Designing a minibinder against mycothiol acetyltransferase

The target is a bacterial mycothiol acetyltransferase.

Target sequence: MATTRTATSADLRFMVHVLCLAVGGPSGPLSVQECHDDPVLAHYLDLWTPSQIGLICSAEGRPVGACWLTLRPAEDPGLGYVAPGIPELIIGIAPDAREQGHGSFLLASTLQAADAAGVRSVSLAVDAEDLRTAALFQNAGFTAVGHNGDRTIMLRVA

Starting binder sequence: QSSLEEIFELFLKANPEIKKEFERRKEEIKKKKGGVTEDDILELIVEFIKKYHDSWFEFDKEVRKRDNQ

This is the structural model for those sequences.
Amino acid sequence: MATTRTATSADLRFMVHVLCLAVGGPSGPLSVQECHDDPVLAHYLDLWTPSQIGLICSAEGRPVGACWLTLRPAEDPGLGYVAPGIPELIIGIAPDAREQGHGSFLLASTLQAADAAGVRSVSLAVDAEDLRTAALFQNAGFTAVGHNGDRTIMLRVA
Amino acid sequence: QSSLEEIFELFLKANPEIKKEFERRKEEIKKKKGGVTEDDILELIVEFIKKYHDSWFEFDKEVRKRDNQ
Repeated sequence: MATTRTATSADLRFMVHVLCLAVGGPSGPLSVQECHDDPVLAHYLDLWTPSQIGLICSAEGRPVGACWLTLRPAEDPGLGYVAPGIPELIIGIAPDAREQGHGSFLLASTLQAADAAGVRSVSLAVDAEDLRTAALFQNAGFTAVGHNGDRTIMLRVA
Repeated sequence: QSSLEEIFELFLKANPEIKKEFERRKEEIKKKKGGVTEDDILELIVEFIKKYHDSWFEFDKEVRKRDNQ
């Protein structure tokens, strides 16, 4: 049974590991050092505060994933940049907790929180070869709108 | 880095008939709602990307090549 709760500053260490999972590739997650050393990646959490949308997903009494929105300034875009004022979404589920519907549940819960907060547009980047994850986002209302290297940029307008 | 709207503007300039259709749709929204918001524009861009999918992504790929040179 999975549940979600609002992320706080106490969750940042866990969220760093989720970030490394989310931005990794076919070879697996990036290291924590790699994510810290690349400002494009690090700023997904350096610029995040608990006043922005963020949820922790737990299953069987432990955190298994996180999903959050970071608003990036136009001069400091992330991987999924679309336009000024549109926050970018990061989501990740621990490998041993995947394929149990936790990602879909966490994504839906986060987008519901975003809708309730009046955040109408959200973007993200997904590995162009990760068709399963892209389908998850499509089912949640995201549309492919461009590319950033080996990643597809997707946009949801509520 | 160029925004979606900036790249889409270039796409419309390269495709005058699509631009004509896009401007007509903006005018329809303006008449119905009394104005056009940024969210209206983004929603319409998404609609057009779906409609002209192959042309858009071929164009976006070519624009990104030039930006890297």

All structures and binding effects described here are computer predictions, not measurements.

1. What do the binder mutations D39E and F57L do? Result: They bring a large predicted loss. E39 keeps the salt bridge to target R120. F57 lies along the target strand from A144 to H147, whereas the smaller leucine reaches only H147. Binder D60 and K61 add contacts nearby, but these apparently cannot replace the ring's broad coverage. The starting binder remains the best design so far.

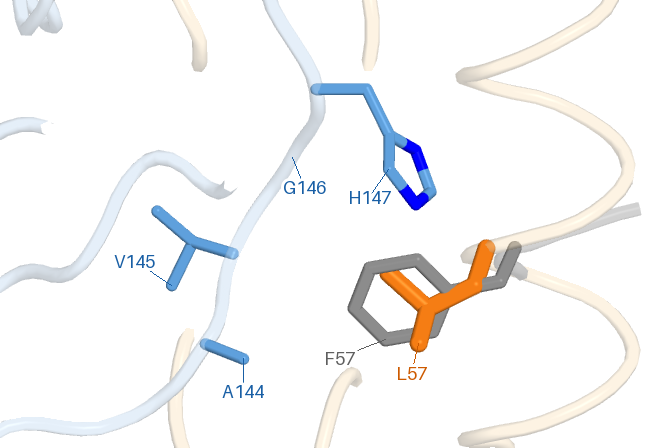
F57L beside target A144 to H147, with the old side chain gray, the new one orange and target residues blue. In every panel, a dashed line is a polar contact in that particular model; the text counts only contacts that most of the models share.

2. How does the binder fare with F57Y and R64T? Result: It is expected to be a much weaker binder. Tyrosine keeps an aromatic ring but only grazes target H147, perhaps because its hydroxyl fits poorly against the strand. The short T64 gives up arginine's packing on H147 and its hydrogen bond to that residue's backbone. Either mutation could be responsible, and neither is kept.

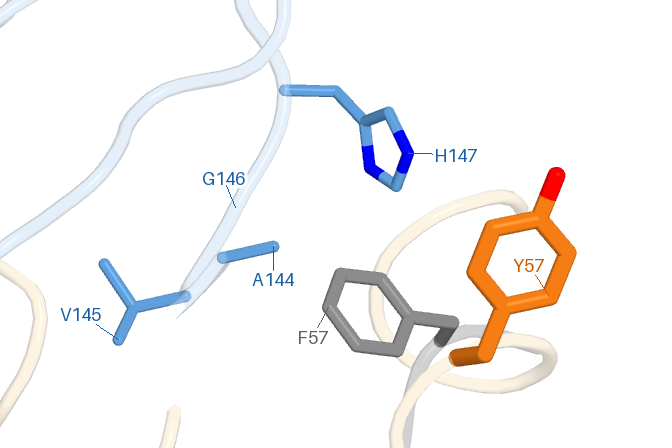
F57Y with target A144, V145, G146 and H147.

3. What happens with L42I and F57N? Result: The pair is predicted to be strongly deleterious and is dropped. Binder position 42 touches the target only lightly with either side chain, but the small, polar N57 has no lasting contact. The binder shifts, gaining some contacts around target V145 and H147 while losing packing on A83 and R120. The missing ring is the likelier cause.

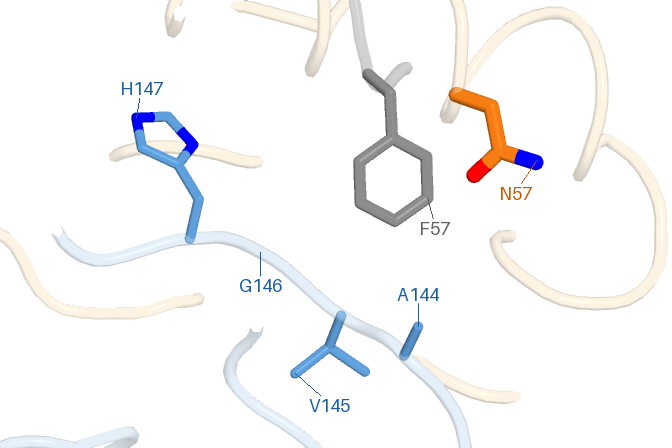
F57N with the target strand from A144 to H147.

4. What is the effect of D39G with K50M? Result: The predicted loss is large, and the pair is discarded. In the starting binder, D39 pairs with target R120 and K50 rests on target T143. Glycine may loosen the binder's third helix, and methionine removes a charge, but the variant cannot be placed reliably enough to tell what matters.

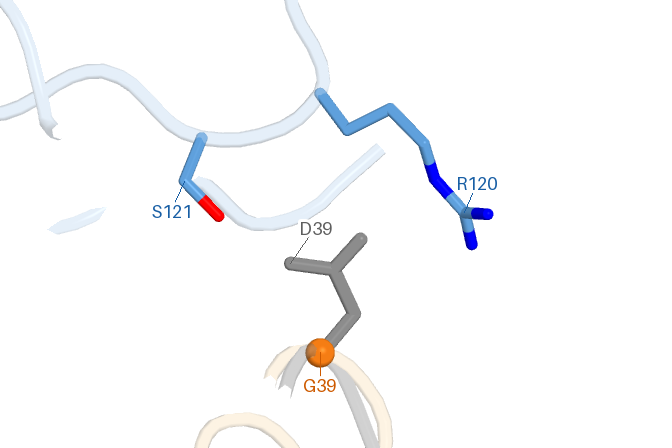
D39G near target R120 and S121, with the variant laid onto the earlier pose.

5. And L42I together with K50W? Result: These mutations are expected to hurt badly and are not kept. L42 brushes target I86, S121, L155 and V157. Isoleucine branches closer to the backbone, while tryptophan puts a bulky ring where a flexible lysine meets target T143. Crowding is plausible, though no dependable binding arrangement emerges to show it.

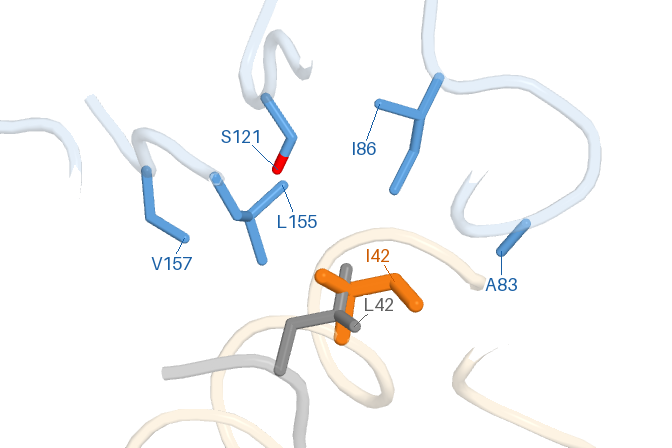
L42I with target A83, I86, S121, L155 and V157.

6. What follows from E43P and F57L? Result: A much weaker binder is expected, so the starting design stays. P43 still packs on target V157, as glutamate does, but proline can distort a helix. The binder shifts, and although its L42 now packs on V157, L57 only skims target H147 and leaves the rest of that strand segment uncovered.

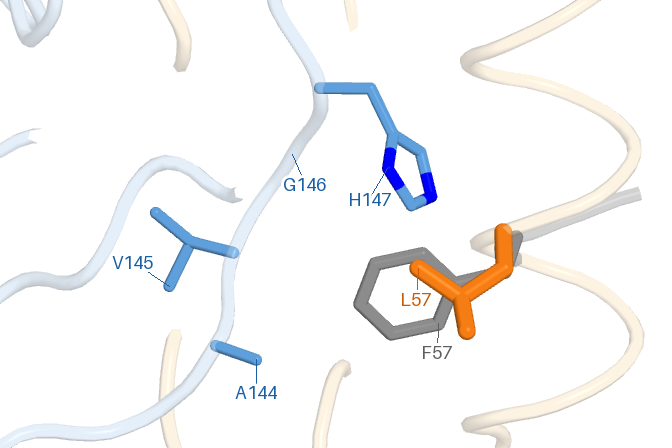
F57L beside target A144 to H147.

7. What does D60N do alone? Result: It gives a large predicted loss and is set aside. Binder D60, in the fourth helix, hydrogen-bonds to the backbone of target H147. Asparagine is similar in size but neutral, with a donor in place of one acceptor oxygen, which may weaken that bond. The variant's placement is too uncertain to confirm this.

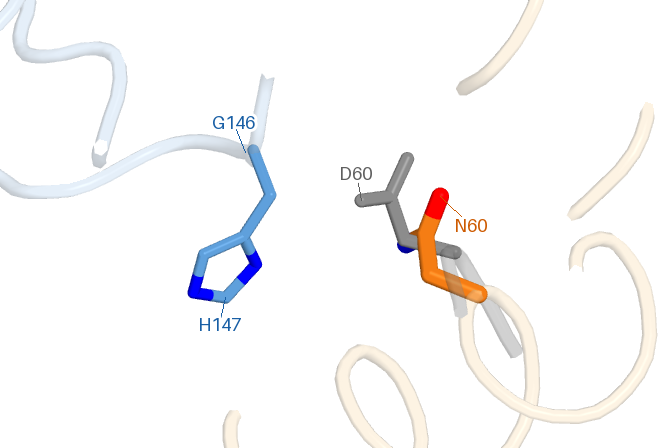
D60N near target G146 and H147, with the variant laid onto the earlier pose.

8. What if D39T accompanies D60N? Result: This combination is also predicted to be strongly deleterious and is dropped. It replaces the aspartates that meet target R120 and H147, and no reliable complex emerges. Since D60N alone is enough for a large predicted loss, this round says little about T39.

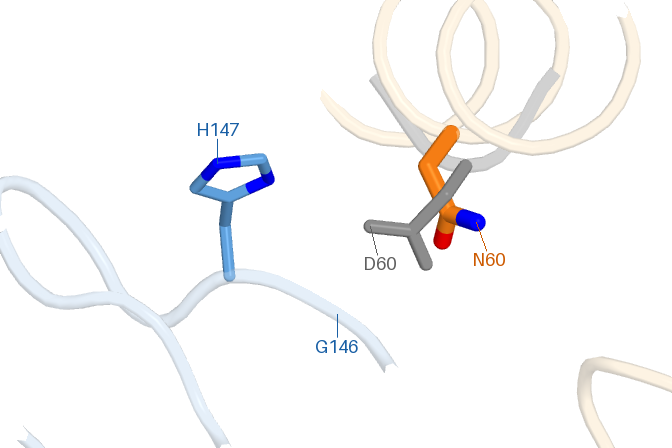
D60N by target G146 and H147, with this variant overlaid on the earlier pose.

9. How do E43N and F57L compare with the best design so far? Result: They are expected to hurt, though less than the earlier pairs containing F57L. N43 preserves packing on target V157, and binder L42 joins it there. L57 again packs only on target H147, so reduced strand coverage probably contributes. Neither mutation is carried forward.

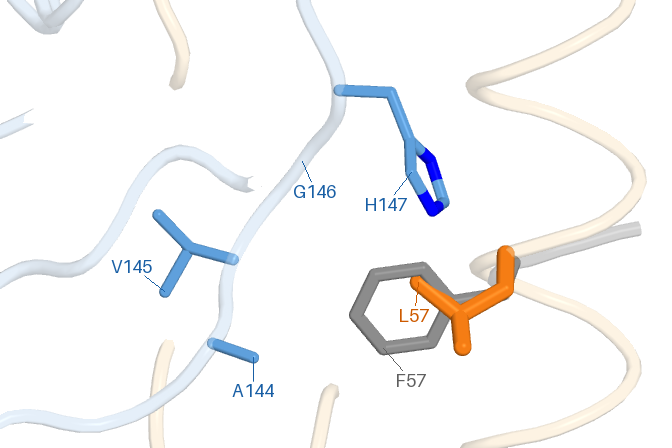
F57L against target A144, V145, G146 and H147.

10. What does D39T do by itself? Result: It yields a predicted gain and becomes the best design so far. The salt bridge to target R120 disappears, and threonine makes only light contact with target R120, V157 and A158. The salt bridge is therefore dispensable in the model. A small, uncharged side chain may sit more comfortably here, but the contacts do not explain the gain.

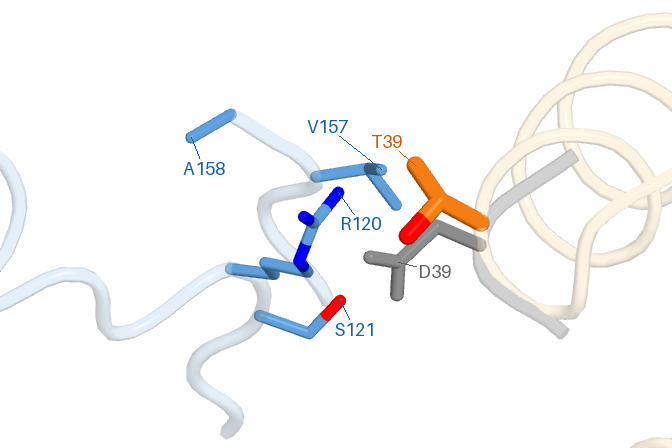
D39T with target R120, S121, V157 and A158.

11. With T39 in place, what do E43L and F57I do? Result: They are expected to weaken binding greatly and are not kept. L43 packs on target V157 just as E43 does, while I57 has no consistent contact with the target. Hydrophobicity alone seems insufficient at binder position 57, where a branched side chain cannot reproduce a flat ring.

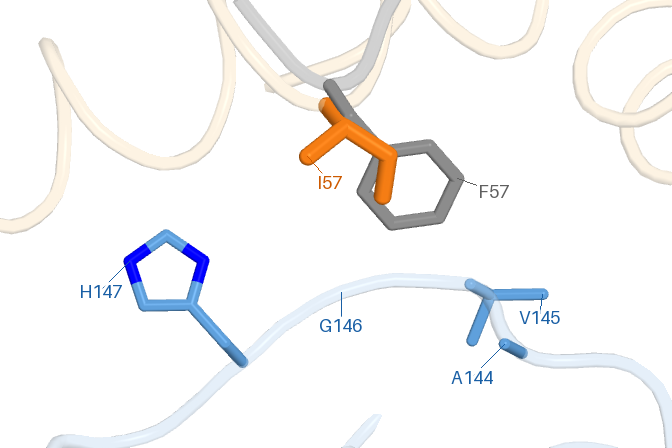
F57I with the target strand from A144 to H147.

12. What comes of L42V and F57D? Result: A large predicted loss rules out the pair. Valine shortens a side chain that already makes only light contact, and aspartate puts a charge where phenylalanine covers target A144 to H147. That charge would probably be costly to bury, although the binder's position is too uncertain to tell.

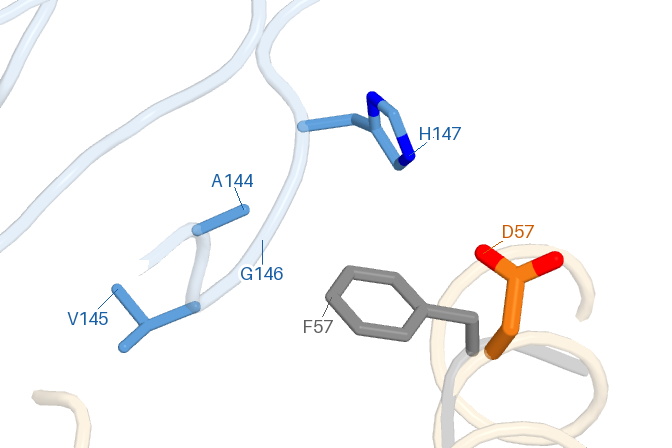
F57D near target A144 to H147, with the variant laid onto the earlier pose.

13. Does K61R change anything? Result: It is predicted to be neutral. Neither lysine nor arginine at this position in the binder's fourth helix holds a contact with the target, and both are positively charged, which fits the lack of effect. The best design so far keeps K61.

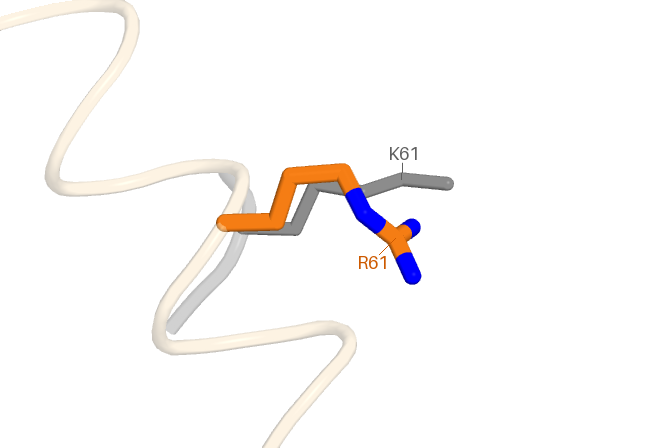
K61R, with no target residue close enough to be drawn.

14. What about F57R alone? Result: The variant is expected to be a much weaker binder and is discarded. The long, charged arginine only grazes target H147, losing the ring's packing from A144 to H147. With no accompanying mutation, this round gives the clearest evidence that binder F57 supports the modelled interface.

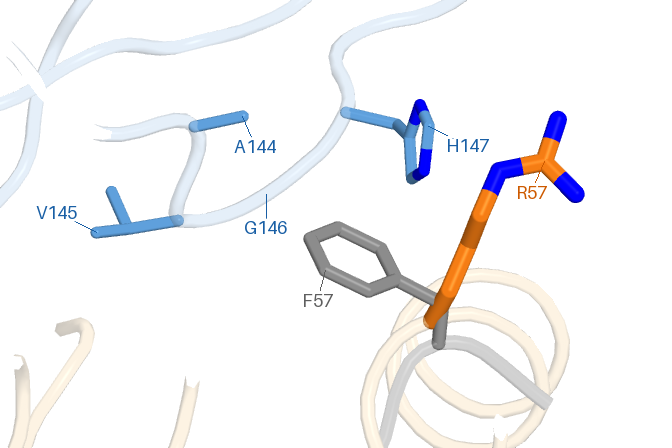
F57R with target A144, V145, G146 and H147.

15. How does the design respond to L4A and R64L? Result: The mutations are predicted to be highly deleterious, and both are dropped. Binder L4, in the first helix, packs on target V82 and V145 and forms a backbone hydrogen bond with V82. Alanine would fill less of that space, and L64 replaces an arginine lying against target H147. Without a trustworthy complex, their effects cannot be separated.

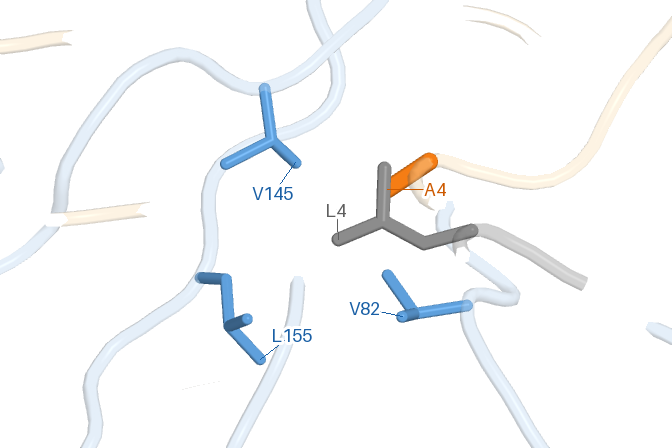
L4A with target V82, V145 and L155.

16. What do L4F and F57L do together? Result: They are expected to hurt severely, leaving the best design so far unchanged. The binder has no reliable placement. A ring at position 4 may crowd target V82 and V145, but L57 covers the target strand poorly in earlier rounds, so L4F cannot be judged separately.

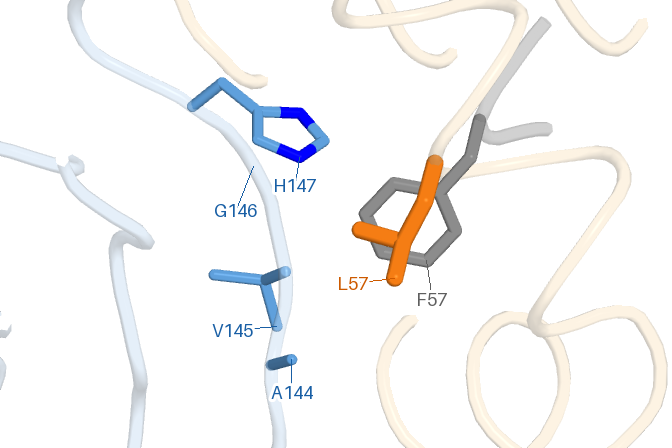
F57L next to target A144 to H147.

17. What is the outcome of L42F with K50E? Result: The predicted loss is large, and neither is retained. Phenylalanine adds bulk where leucine lightly meets target I86, S121, L155 and V157, and glutamate reverses the charge beside target T143. Either could disturb the fit of the binder's third helix, but the modelled complex is too uncertain to say.

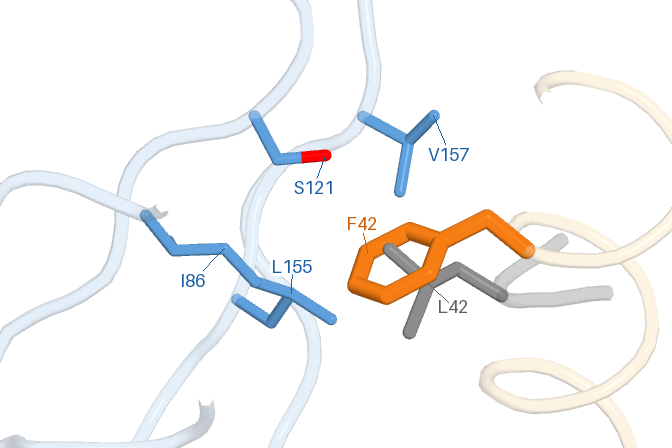
L42F with target I86, S121, L155 and V157.

18. How do E43K and D60Y affect the design? Result: The pair is predicted to be beneficial and joins T39 in the best design so far. K43 keeps the packing on target V157 and adds a hydrogen bond to the backbone of A158, the last residue of the target chain. Y60 trades aspartate's hydrogen bond for packing on target G146 and H147, offering a broad surface that asparagine lacks. Binder L42 gains packing on V157, while R64 loses its packing on H147. Either mutation, or both, could supply the gain.

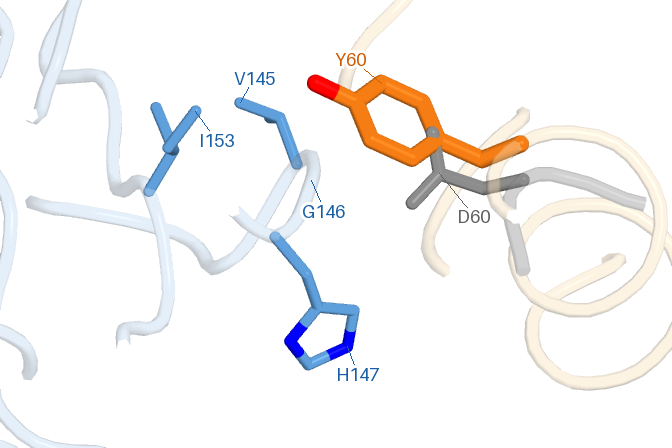
D60Y with target V145, G146, H147 and I153.

19. What do E5P and H53P do? Result: The variant is expected to be a stronger binder, and both mutations are kept. Neither original residue holds a target contact. P5 lightly touches target V82 and A83, P53 stays off the interface, and binder L42 loses its packing on V157. Prolines near the starts of the binder's first and fourth helices might steady their shape, but the contacts explain little and neither mutation is tested alone.

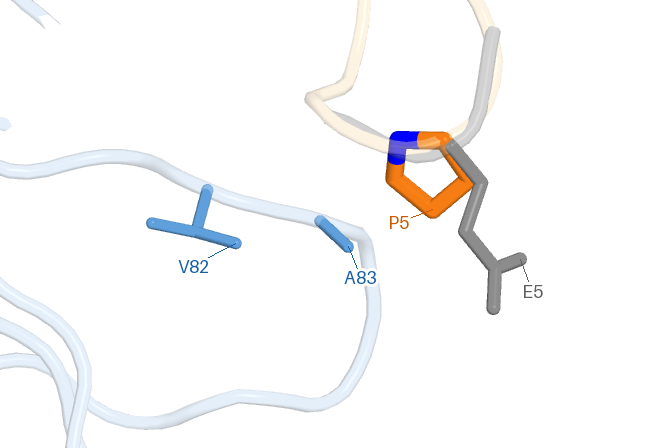
E5P with target V82 and A83.

The best design overall carries E5P, D39T, E43K, H53P and D60Y. It shows a large predicted gain over the start, with a confidently modelled interface.

Final binder sequence: QSSLPEIFELFLKANPEIKKEFERRKEEIKKKKGGVTETDILKLIVEFIKKYPDSWFEFYKEVRKRDNQ

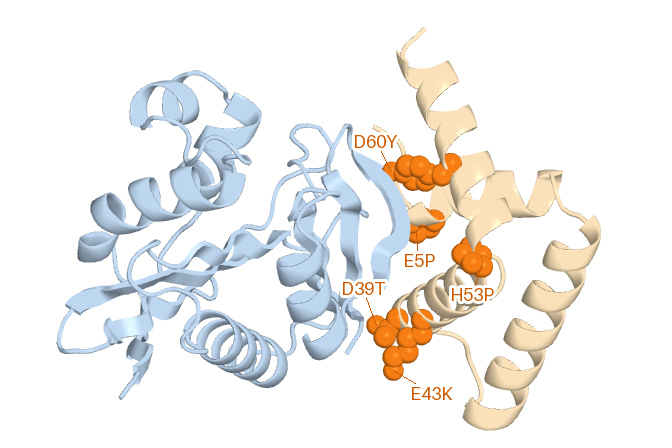
The final complex, with the target pale blue, the binder pale orange and the side chains that differ from the start shown as orange spheres.

What does this target want from a binder? The predictions favor broad packing along its strand from T143 to H147. Phenylalanine at binder position 57 is central, since every variant replacing it, even with tyrosine, is predicted to be weaker, although only F57R is tested alone. Beside it, Y60 packs on target G146 and H147 and, in the final model, also hydrogen-bonds to the H147 backbone. Binder W56 hydrogen-bonds to the backbone of target V145, I49 packs on V145, and V46 and K50 rest on T143.

On the flanks, the predictions favor a medium-sized hydrophobic residue, leucine, at binder position 4 against target V82 and V145, with binder Q1 and S3 meeting the target loop at P77, Y81 and A83. Lysine at binder position 43 reaches target V157 and the A158 backbone, and threonine at 39 is preferred to the salt-bridging aspartate.

The predictions argue against aliphatic, polar or charged replacements for binder F57, and against asparagine at position 60. Changes to binder L4, L42, K50 and R64 also call for caution, though these appear only in paired mutations and their individual costs remain unknown.